# Mutating a nanobody against a C40 family peptidase

The target is a C40 family peptidase from Desulfovibrio piger, and the sequence shown may be a single domain of it.

Target sequence: MDVRKYLGIPFADHGRSQDGCDCWGLCCLVYRQEWGIALPDMGDSYSDAYARGEVDAAFLTESAAGWCVEVTGQEYKPGDIMIFRRGGMENHAALYLEPGKMLHQLDGTLSCVARYNSPVWRNKLSRVFRHAAKI

Starting nanobody: QVQLVESGGGLVQAGGSLRLSCAASGSISSINVMGWYRQAPGKQRELVAAISDRGNTLYADSVKGRFTISRDNAKNTVYLQMNSLKPGDTAVYYCNLLQLLPSGGYKYWGQGTQVTVSS

A model of the two together, with the target as the first chain:
């Protein structure tokens, strides 16, 4: 995929478009546009509270567990969904791009490429999932 | 509903081989992943190998080169050929089906089959 299409997207709570995304919304946008895959929308089941870590990991991990194989600690592939734990909660999702790099959307920022193995992130990676349709 | 029936487990000496089979019955979608997980006493269940409806495979690093997963889509049956077995492969092996339906993803588990590798 051409990652440049997904850079610089402004943050928007519940956003799932080029006009704005939250962390899960960016994953949904990429999956829909690149592979024609509809990830669970979560509907109105999460909010700014979720994006800031006020809603527990069960929200992300139960959704992923239903349609993915967990591949944590194995060789990752582009599009694998990386789940990060912050403040004791699995509350951030990103897409694996290539060794060392992920695409993600943080609250109050533009979407960007970051290094999942940097000091900021490497001890926060919790689980990694691969969608059944991409296996 | 989907039922999974495993077979082929047993006791084998280190360096030996076993072949596990798992037949799925019931209503099975065209987009699915079948596979094998294992659980040793006191440990978490871990992925061993998976194979998609399209034939693409995924292996845990600990079994690469020794285990081969395959499937027969006409029979909805998955196989695990386990060669060069080690005592560390001793576990209960569980068959798994993950299928995608318009309503969501669903996982199904077999009852498990014991594999014991003696030194």

Numbering is sequential along each chain and follows no antibody scheme. The site centres on target A65 to C68, a stretch running from helix to strand, and the target's C-terminal segment around A132, A133 and I135. The nanobody's CDR1 and CDR2 loops meet that C-terminal segment, while CDR3 touches both regions.

All structures and binding outcomes here are computed, not measured. Each mutant is made from, and compared with, the best design so far, called the incumbent.

## D53→Y

Binder D53, in CDR2, makes no lasting contact with the target. The D53→Y mutant is predicted to perform worse than the incumbent, so the starting design stays. Tyrosine finds no partner either, and the contacts do not explain the loss.

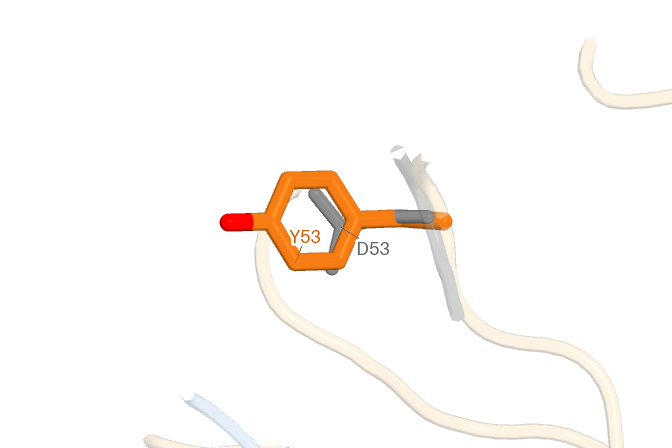
D53→Y has the old side chain in gray and the new in orange, with no target residue (blue in other close-ups) near enough to draw. Dashes in these pictures mark polar contacts in a single prediction; the discussion ignores those that don't recur across predictions.

## L98→I and K107→R

In CDR3, L98 rests against target W67, C68 and A132, while K107 hydrogen-bonds to the backbone of target A65 and C68. The mutant with L98→I and K107→R shows better predicted binding and becomes the incumbent.

I98 touches target W67, and R107 bonds to the backbone of target C68. Both mutations preserve chemical character and add no partners, so a subtle improvement in fit may be responsible, though neither can be credited alone.

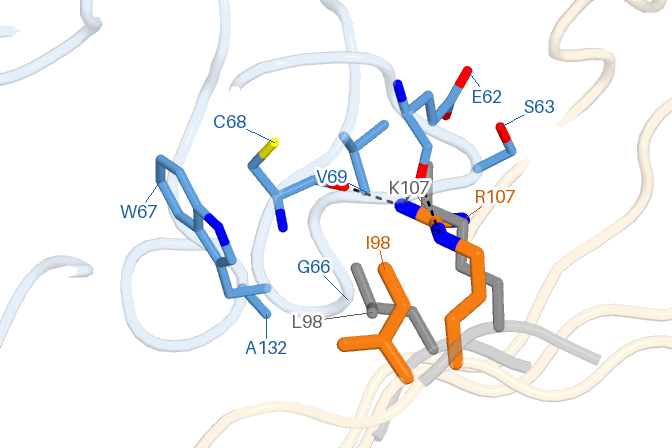
L98→I and K107→R appear with target residues including G66, W67, C68 and A132.

## S52→F

Binder S52, in CDR2, touches target I135 and hydrogen-bonds to its backbone. With S52→F, predicted affinity is far lower than the incumbent's, and the mutation is dropped. The mutant cannot be placed reliably on the target. A phenyl ring probably needs more room than this position offers, and it lacks serine's hydroxyl.

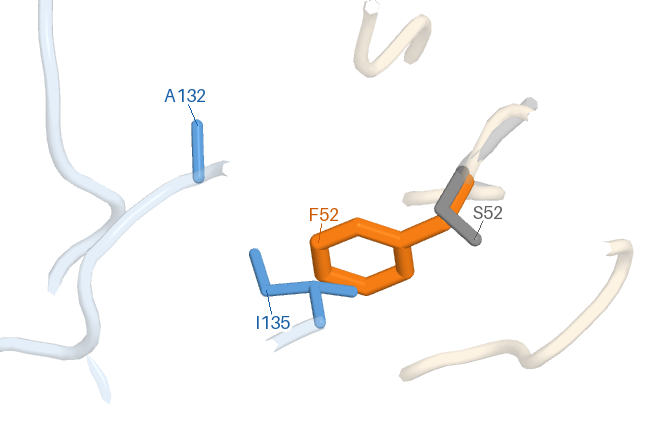
S52→F is laid onto the earlier design's pose beside target A132 and I135.

## I31→N, L101→Y, S103→G and Y106→N

In CDR1, I31 touches target A133. In CDR3, L101 and S103 have no stable partners, and Y106 shares a backbone hydrogen bond with target G66. The computed affinity conferred by these mutations exceeds the incumbent's, and all four are carried forward.

G103 gains a backbone-to-backbone bond with target A38, N106 keeps the bond to target G66, and N31 and Y101 hold no steady contact. Binder I98 shifts from target W67 to A132, and binder R54 loses its bond to target I135. Glycine's flexibility may let CDR3 reach target A38, but this mutant does not isolate it.

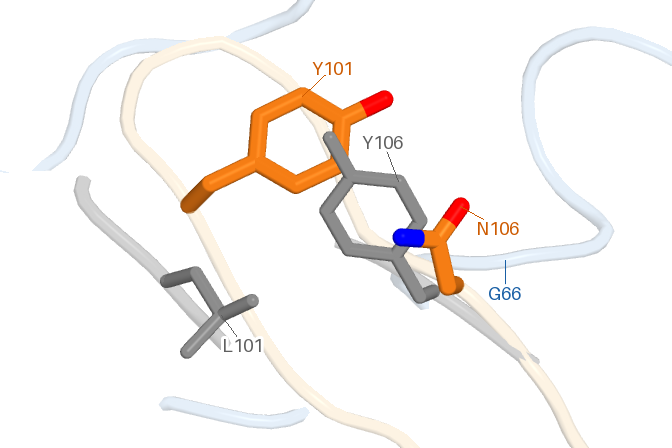
Y106→N and L101→Y are shown with target G66.

## S52→T, L58→N, P102→A and G103→V

In CDR2, S52 and L58 lie against target I135. In CDR3, P102 grazes target A38 and G103 bonds to its backbone. For this binder, the four mutations greatly hinder predicted binding, and none is kept.

No dependable bound arrangement emerges. Losing a hydrophobic contact at position 58 or reshaping the proline-glycine segment could each contribute.

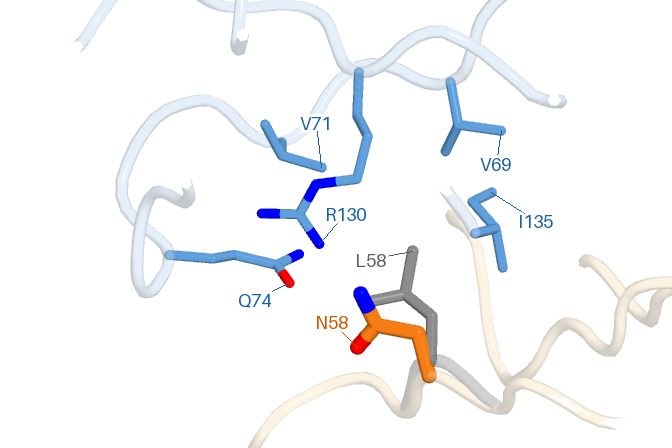
L58→N is superimposed on the earlier design's pose near target V69, V71, Q74, R130 and I135.

## N56→F

Binder N56, in CDR2, sits against target I135 and hydrogen-bonds to its backbone. N56→F sharply weakens modelled binding and is discarded. F56 still touches target I135, but its ring cannot replace the bond. A compact polar group seems better suited to this end of the target chain.

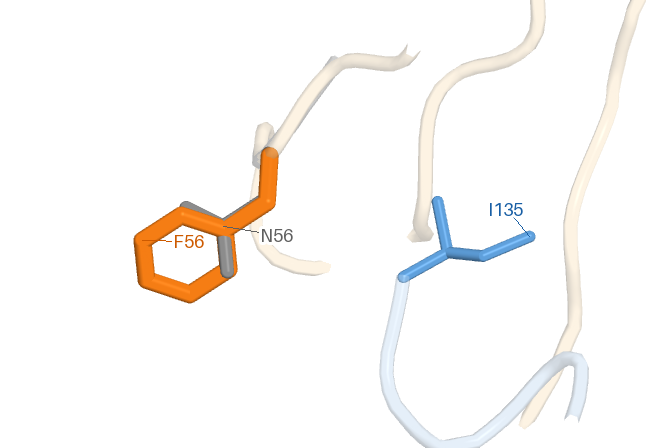
N56→F is shown beside target I135.

## G103→S and R107→Q

Binder G103 bonds to the backbone of target A38, and binder R107 to that of target A65 and C68. The mutant with G103→S and R107→Q is predicted to perform worse than the incumbent, which stays.

S103 only brushes target A38 to P40. Q107 keeps the bond to target A65 and touches G66, and binder I98 regains target W67. The lost bonds to target A38 and C68 are both plausible causes.

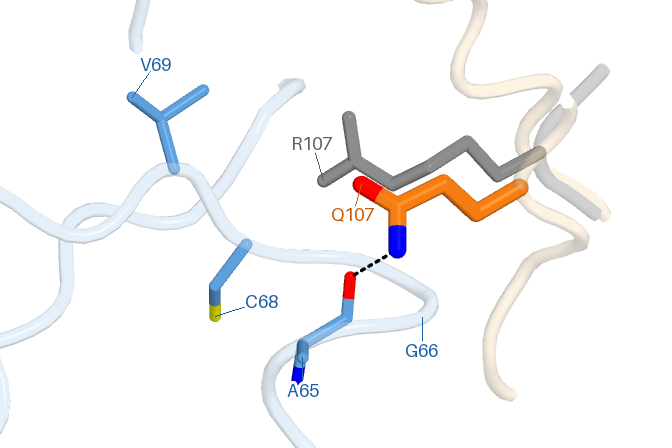
R107→Q appears with target A65, G66, C68 and V69.

## L100→P and G103→A

In CDR3, L100 lies against target W67, H131, A132 and A133, while G103 bonds to target A38. The mutant with L100→P and G103→A shows essentially unchanged predicted binding, so the incumbent remains.

P100 keeps leucine's partners except target A133, and A103 lets go of target A38. Binder N31 now touches target A133, and binder R54 bonds to the backbone of target A132 and I135. Both mutations may be neutral, or their effects may cancel.

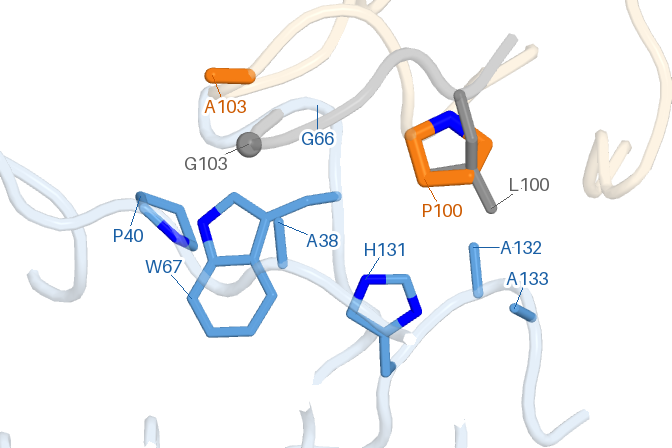
L100→P and G103→A are shown with target residues including A38, W67, H131 and A132.

## G103→I and G105→I

Binder G103 bonds to target A38, and binder G105 skims target G66 and W67. With isoleucine at both positions, computed affinity is far lower than the incumbent's, and the glycines stay.

The mutant has no reliable placement. Isoleucine is bulky and branches next to the backbone, so it may crowd the target or forbid a bend that CDR3 needs.

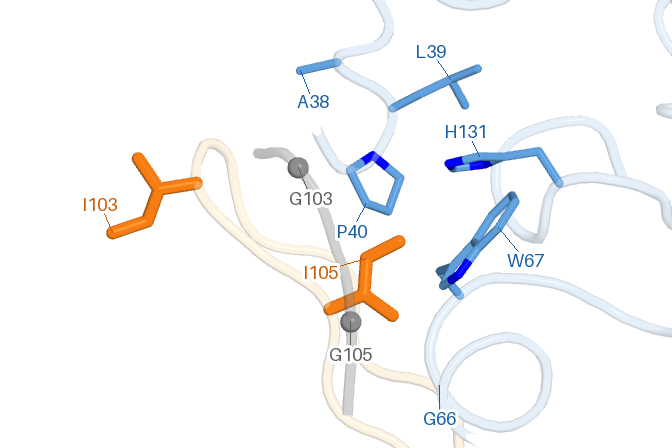
G103→I and G105→I appear with target residues including A38, P40, G66 and W67.

## G103→M and N106→L

Binder G103 and N106 pair through their backbones with target A38 and G66, respectively. The predicted affinity conferred by G103→M and N106→L trails the incumbent's by a wide margin, and neither is kept.

M103 has no steady partner, and L106 only grazes target G66. Binder L100 loses target W67 and H131, although binder R54 gains a bond to target I135. Losses at an unmutated position suggest that much of CDR3 shifts.

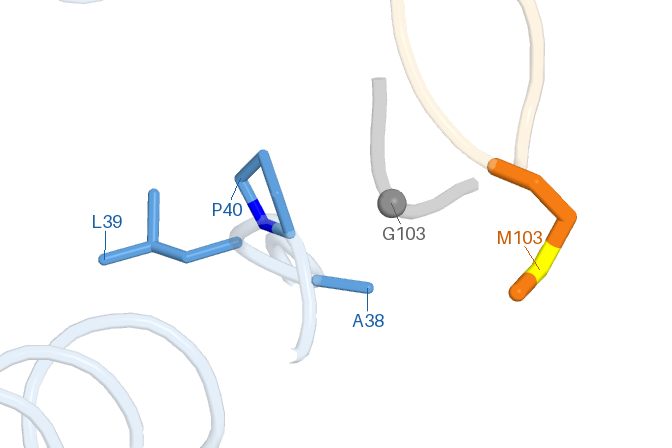
G103→M is shown with target A38, L39 and P40.

## P102→K

Binder P102 makes only glancing contact with target A38. P102→K strongly hinders computed binding and is dropped.

K102 holds no contact, binder G103 loses its bond to target A38, and binder L100 leaves target H131. Proline restricts backbone rotation, so it probably serves by positioning its neighbours.

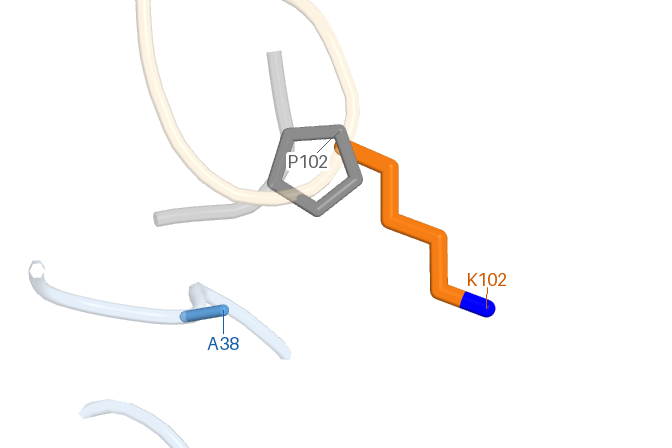
P102→K is shown near target A38.

## N31→K

Binder N31, in CDR1, has no stable target contact in the incumbent. N31→K greatly weakens predicted binding, so asparagine stays.

K31 has no partner either. Binder R54 gains a bond to target I135 and binder L100 loses target H131, changes that do not readily explain so large a drop.

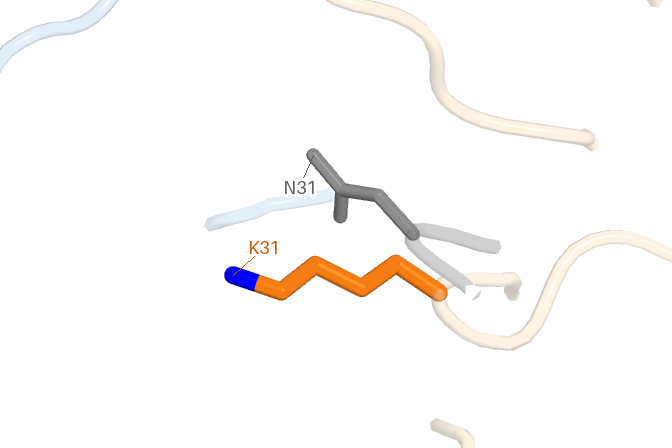
N31→K is shown with no target residue close enough to draw.

## I98→S, L100→D, G105→T and R107→H

In CDR3, I98 touches target A132, and L100 covers target W67 and H131 to A133. G105 brushes target G66 and W67, while R107 bonds to target A65 and C68. This mutant is predicted to perform far worse than the incumbent and is set aside.

Its position on the target is uncertain. Replacing hydrophobic side chains with serine and charged aspartate probably suits this largely nonpolar patch poorly, though the four effects cannot be separated.

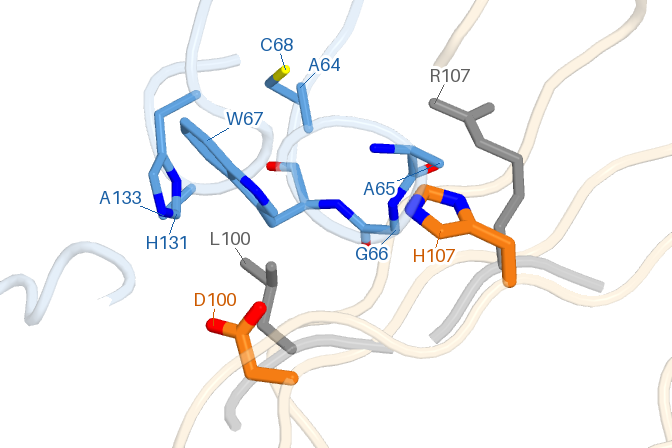
L100→D and R107→H are laid onto the earlier design's pose near target residues including A65, W67, C68 and H131.

## Q99→N and G104→L

In CDR3, Q99 lightly touches target G66, and G104 skims target A38 and W67. The mutant with Q99→N and G104→L shows much poorer modelled binding and is not kept.

N99 loses contact, while L104 settles against target P40 and W67. Binder L58 gains target V69 and V71, and binder R54 bonds to target I135. However, binder L100 loses target W67 and H131, and binder G103 loses target A38. The leucine may gain its contacts by displacing more valuable ones.

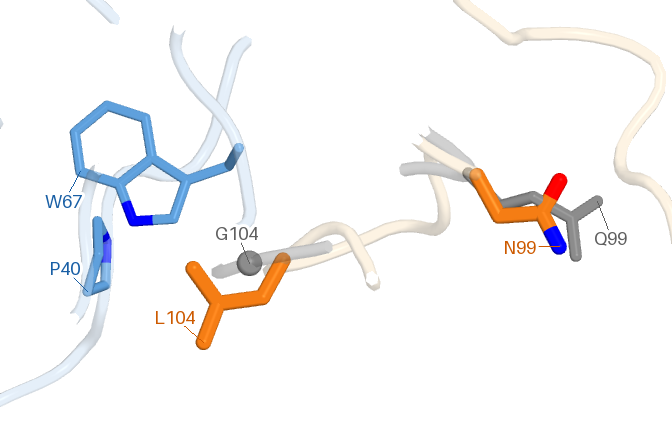
G104→L and Q99→N appear with target P40 and W67.

## S52→T and N106→I

Binder S52 rests against target I135, and binder N106 shares a backbone bond with target G66. With S52→T and N106→I, predicted affinity is similar to the incumbent's, which stays in place.

T52 still touches target I135, although binder N56 no longer packs there, and I106 only grazes target G66. Threonine is small and keeps a hydroxyl, which may explain why it is tolerated where phenylalanine is not. The bond to target G66 appears dispensable here.

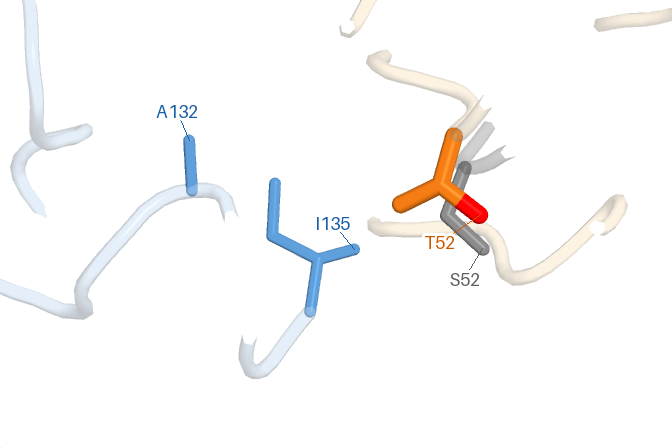
S52→T is shown beside target A132 and I135.

## S52→D, R54→D, L100→P and G105→Y

In CDR2, S52 touches target I135, and R54 brushes target A133 and I135. In CDR3, L100 covers target W67 and H131 to A133, and G105 skims target G66 and W67. The computed affinity conferred by these mutations falls far short of the incumbent's, and the set is dropped.

No trustworthy complex emerges. The aspartates may be repelled by backbone oxygens at the target's C-terminal end, and tyrosine may crowd CDR3.

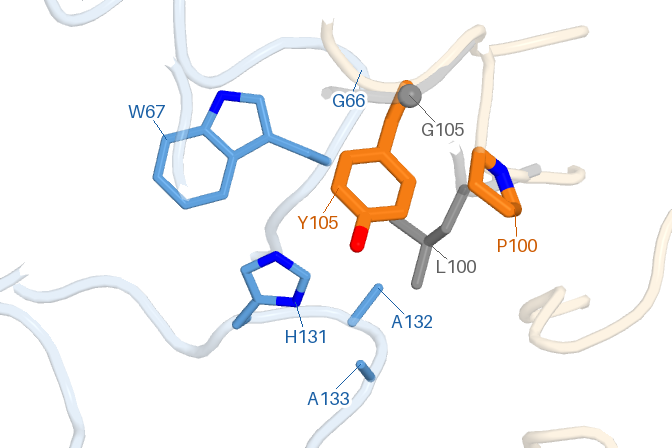
L100→P and G105→Y are superimposed on the earlier design's pose with target G66, W67 and H131 to A133.

## L100→P

Binder L100 lies against target W67, H131, A132 and A133. On its own, L100→P helps predicted binding, and this mutant becomes the incumbent.

P100 retains target W67, H131 and A132. Binder N31 picks up target A133, and binder R54 bonds to the backbone of target A132 and I135. The compact ring may let CDR1 and CDR2 settle closer. Since the same mutation only breaks even alongside G103→A, that alanine probably carries a cost.

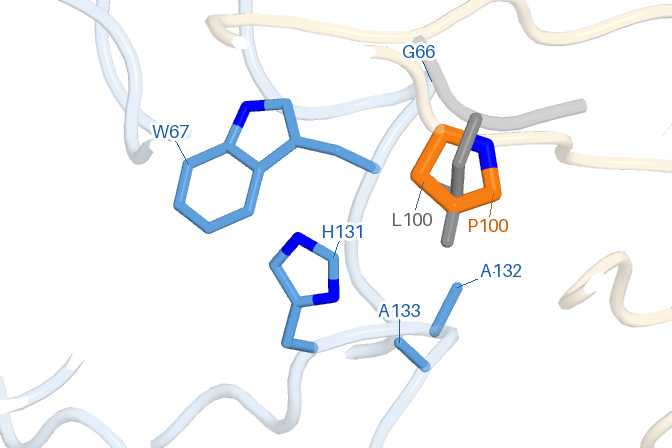
L100→P appears with target G66, W67, H131, A132 and A133.

## R54→Y and G103→Y

Binder R54 now bonds to the backbone of target A132, A133 and I135 and rests against A133. Binder G103 bonds to target A38. Together, R54→Y and G103→Y severely weaken predicted binding, and the incumbent stands.

Y54 holds no contact, Y103 merely brushes target D41, and binder N31 and S52 lose their partners. New contacts from binder L47, N56 and D61 to target V69, I135 and Q74, respectively, suggest that the nanobody shifts into a less favorable position.

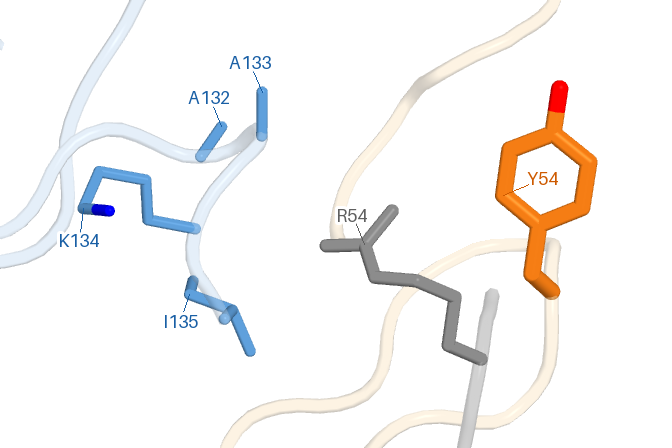
R54→Y is shown with target A132, A133, K134 and I135.

## The final design

The best design is the one produced by the single L100→P step. It carries I31→N, L98→I, L100→P, L101→Y, S103→G, Y106→N and K107→R. Its interface is modelled with confidence, and it is predicted to bind far better than the starting nanobody.

Final sequence: QVQLVESGGGLVQAGGSLRLSCAASGSISSNNVMGWYRQAPGKQRELVAAISDRGNTLYADSVKGRFTISRDNAKNTVYLQMNSLKPGDTAVYYCNLIQPYPGGGNRYWGQGTQVTVSS

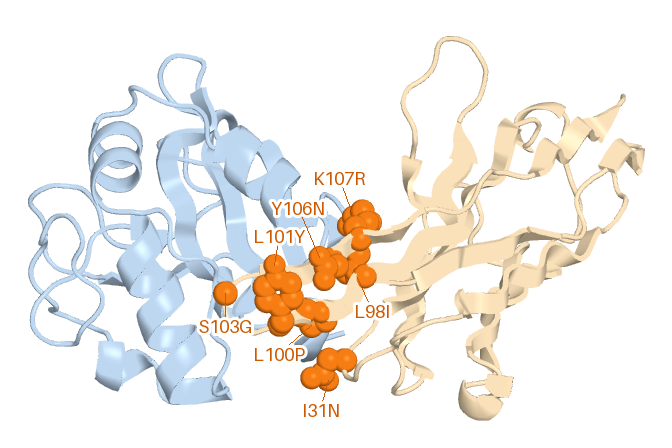
The final complex has the target in pale blue and the binder in pale orange, with side chains that differ from the start as orange spheres.

## What this target wants from a binder

The predictions favor compact hydrophobic packing surrounded by hydrogen bonds to the target's backbone. Binder I98 and P100 cover the patch formed by target G66 to C68, H131 and A132. Binder V33 meets target A132 and I135, and binder L58 meets target V69, V71 and I135.

At the target's C-terminal end, they favor a small hydroxyl side chain at binder position 52, arginine at 54, and asparagine over phenylalanine at 56. Arginine at binder position 107 supplies bonds to target A65 and C68, although neither arginine is tested in isolation.

At the tip of CDR3, they favor P102 followed by glycines at 103 to 105, with the G103 backbone reaching target A38. Every mutant that puts a bulky residue at one of these glycines fares far worse in the models, though each carries more than one mutation. The predictions also argue against phenylalanine at binder position 52, tyrosine at 53 and lysine at 31 or 102, and, less certainly, against acidic side chains at 52, 54 and 100.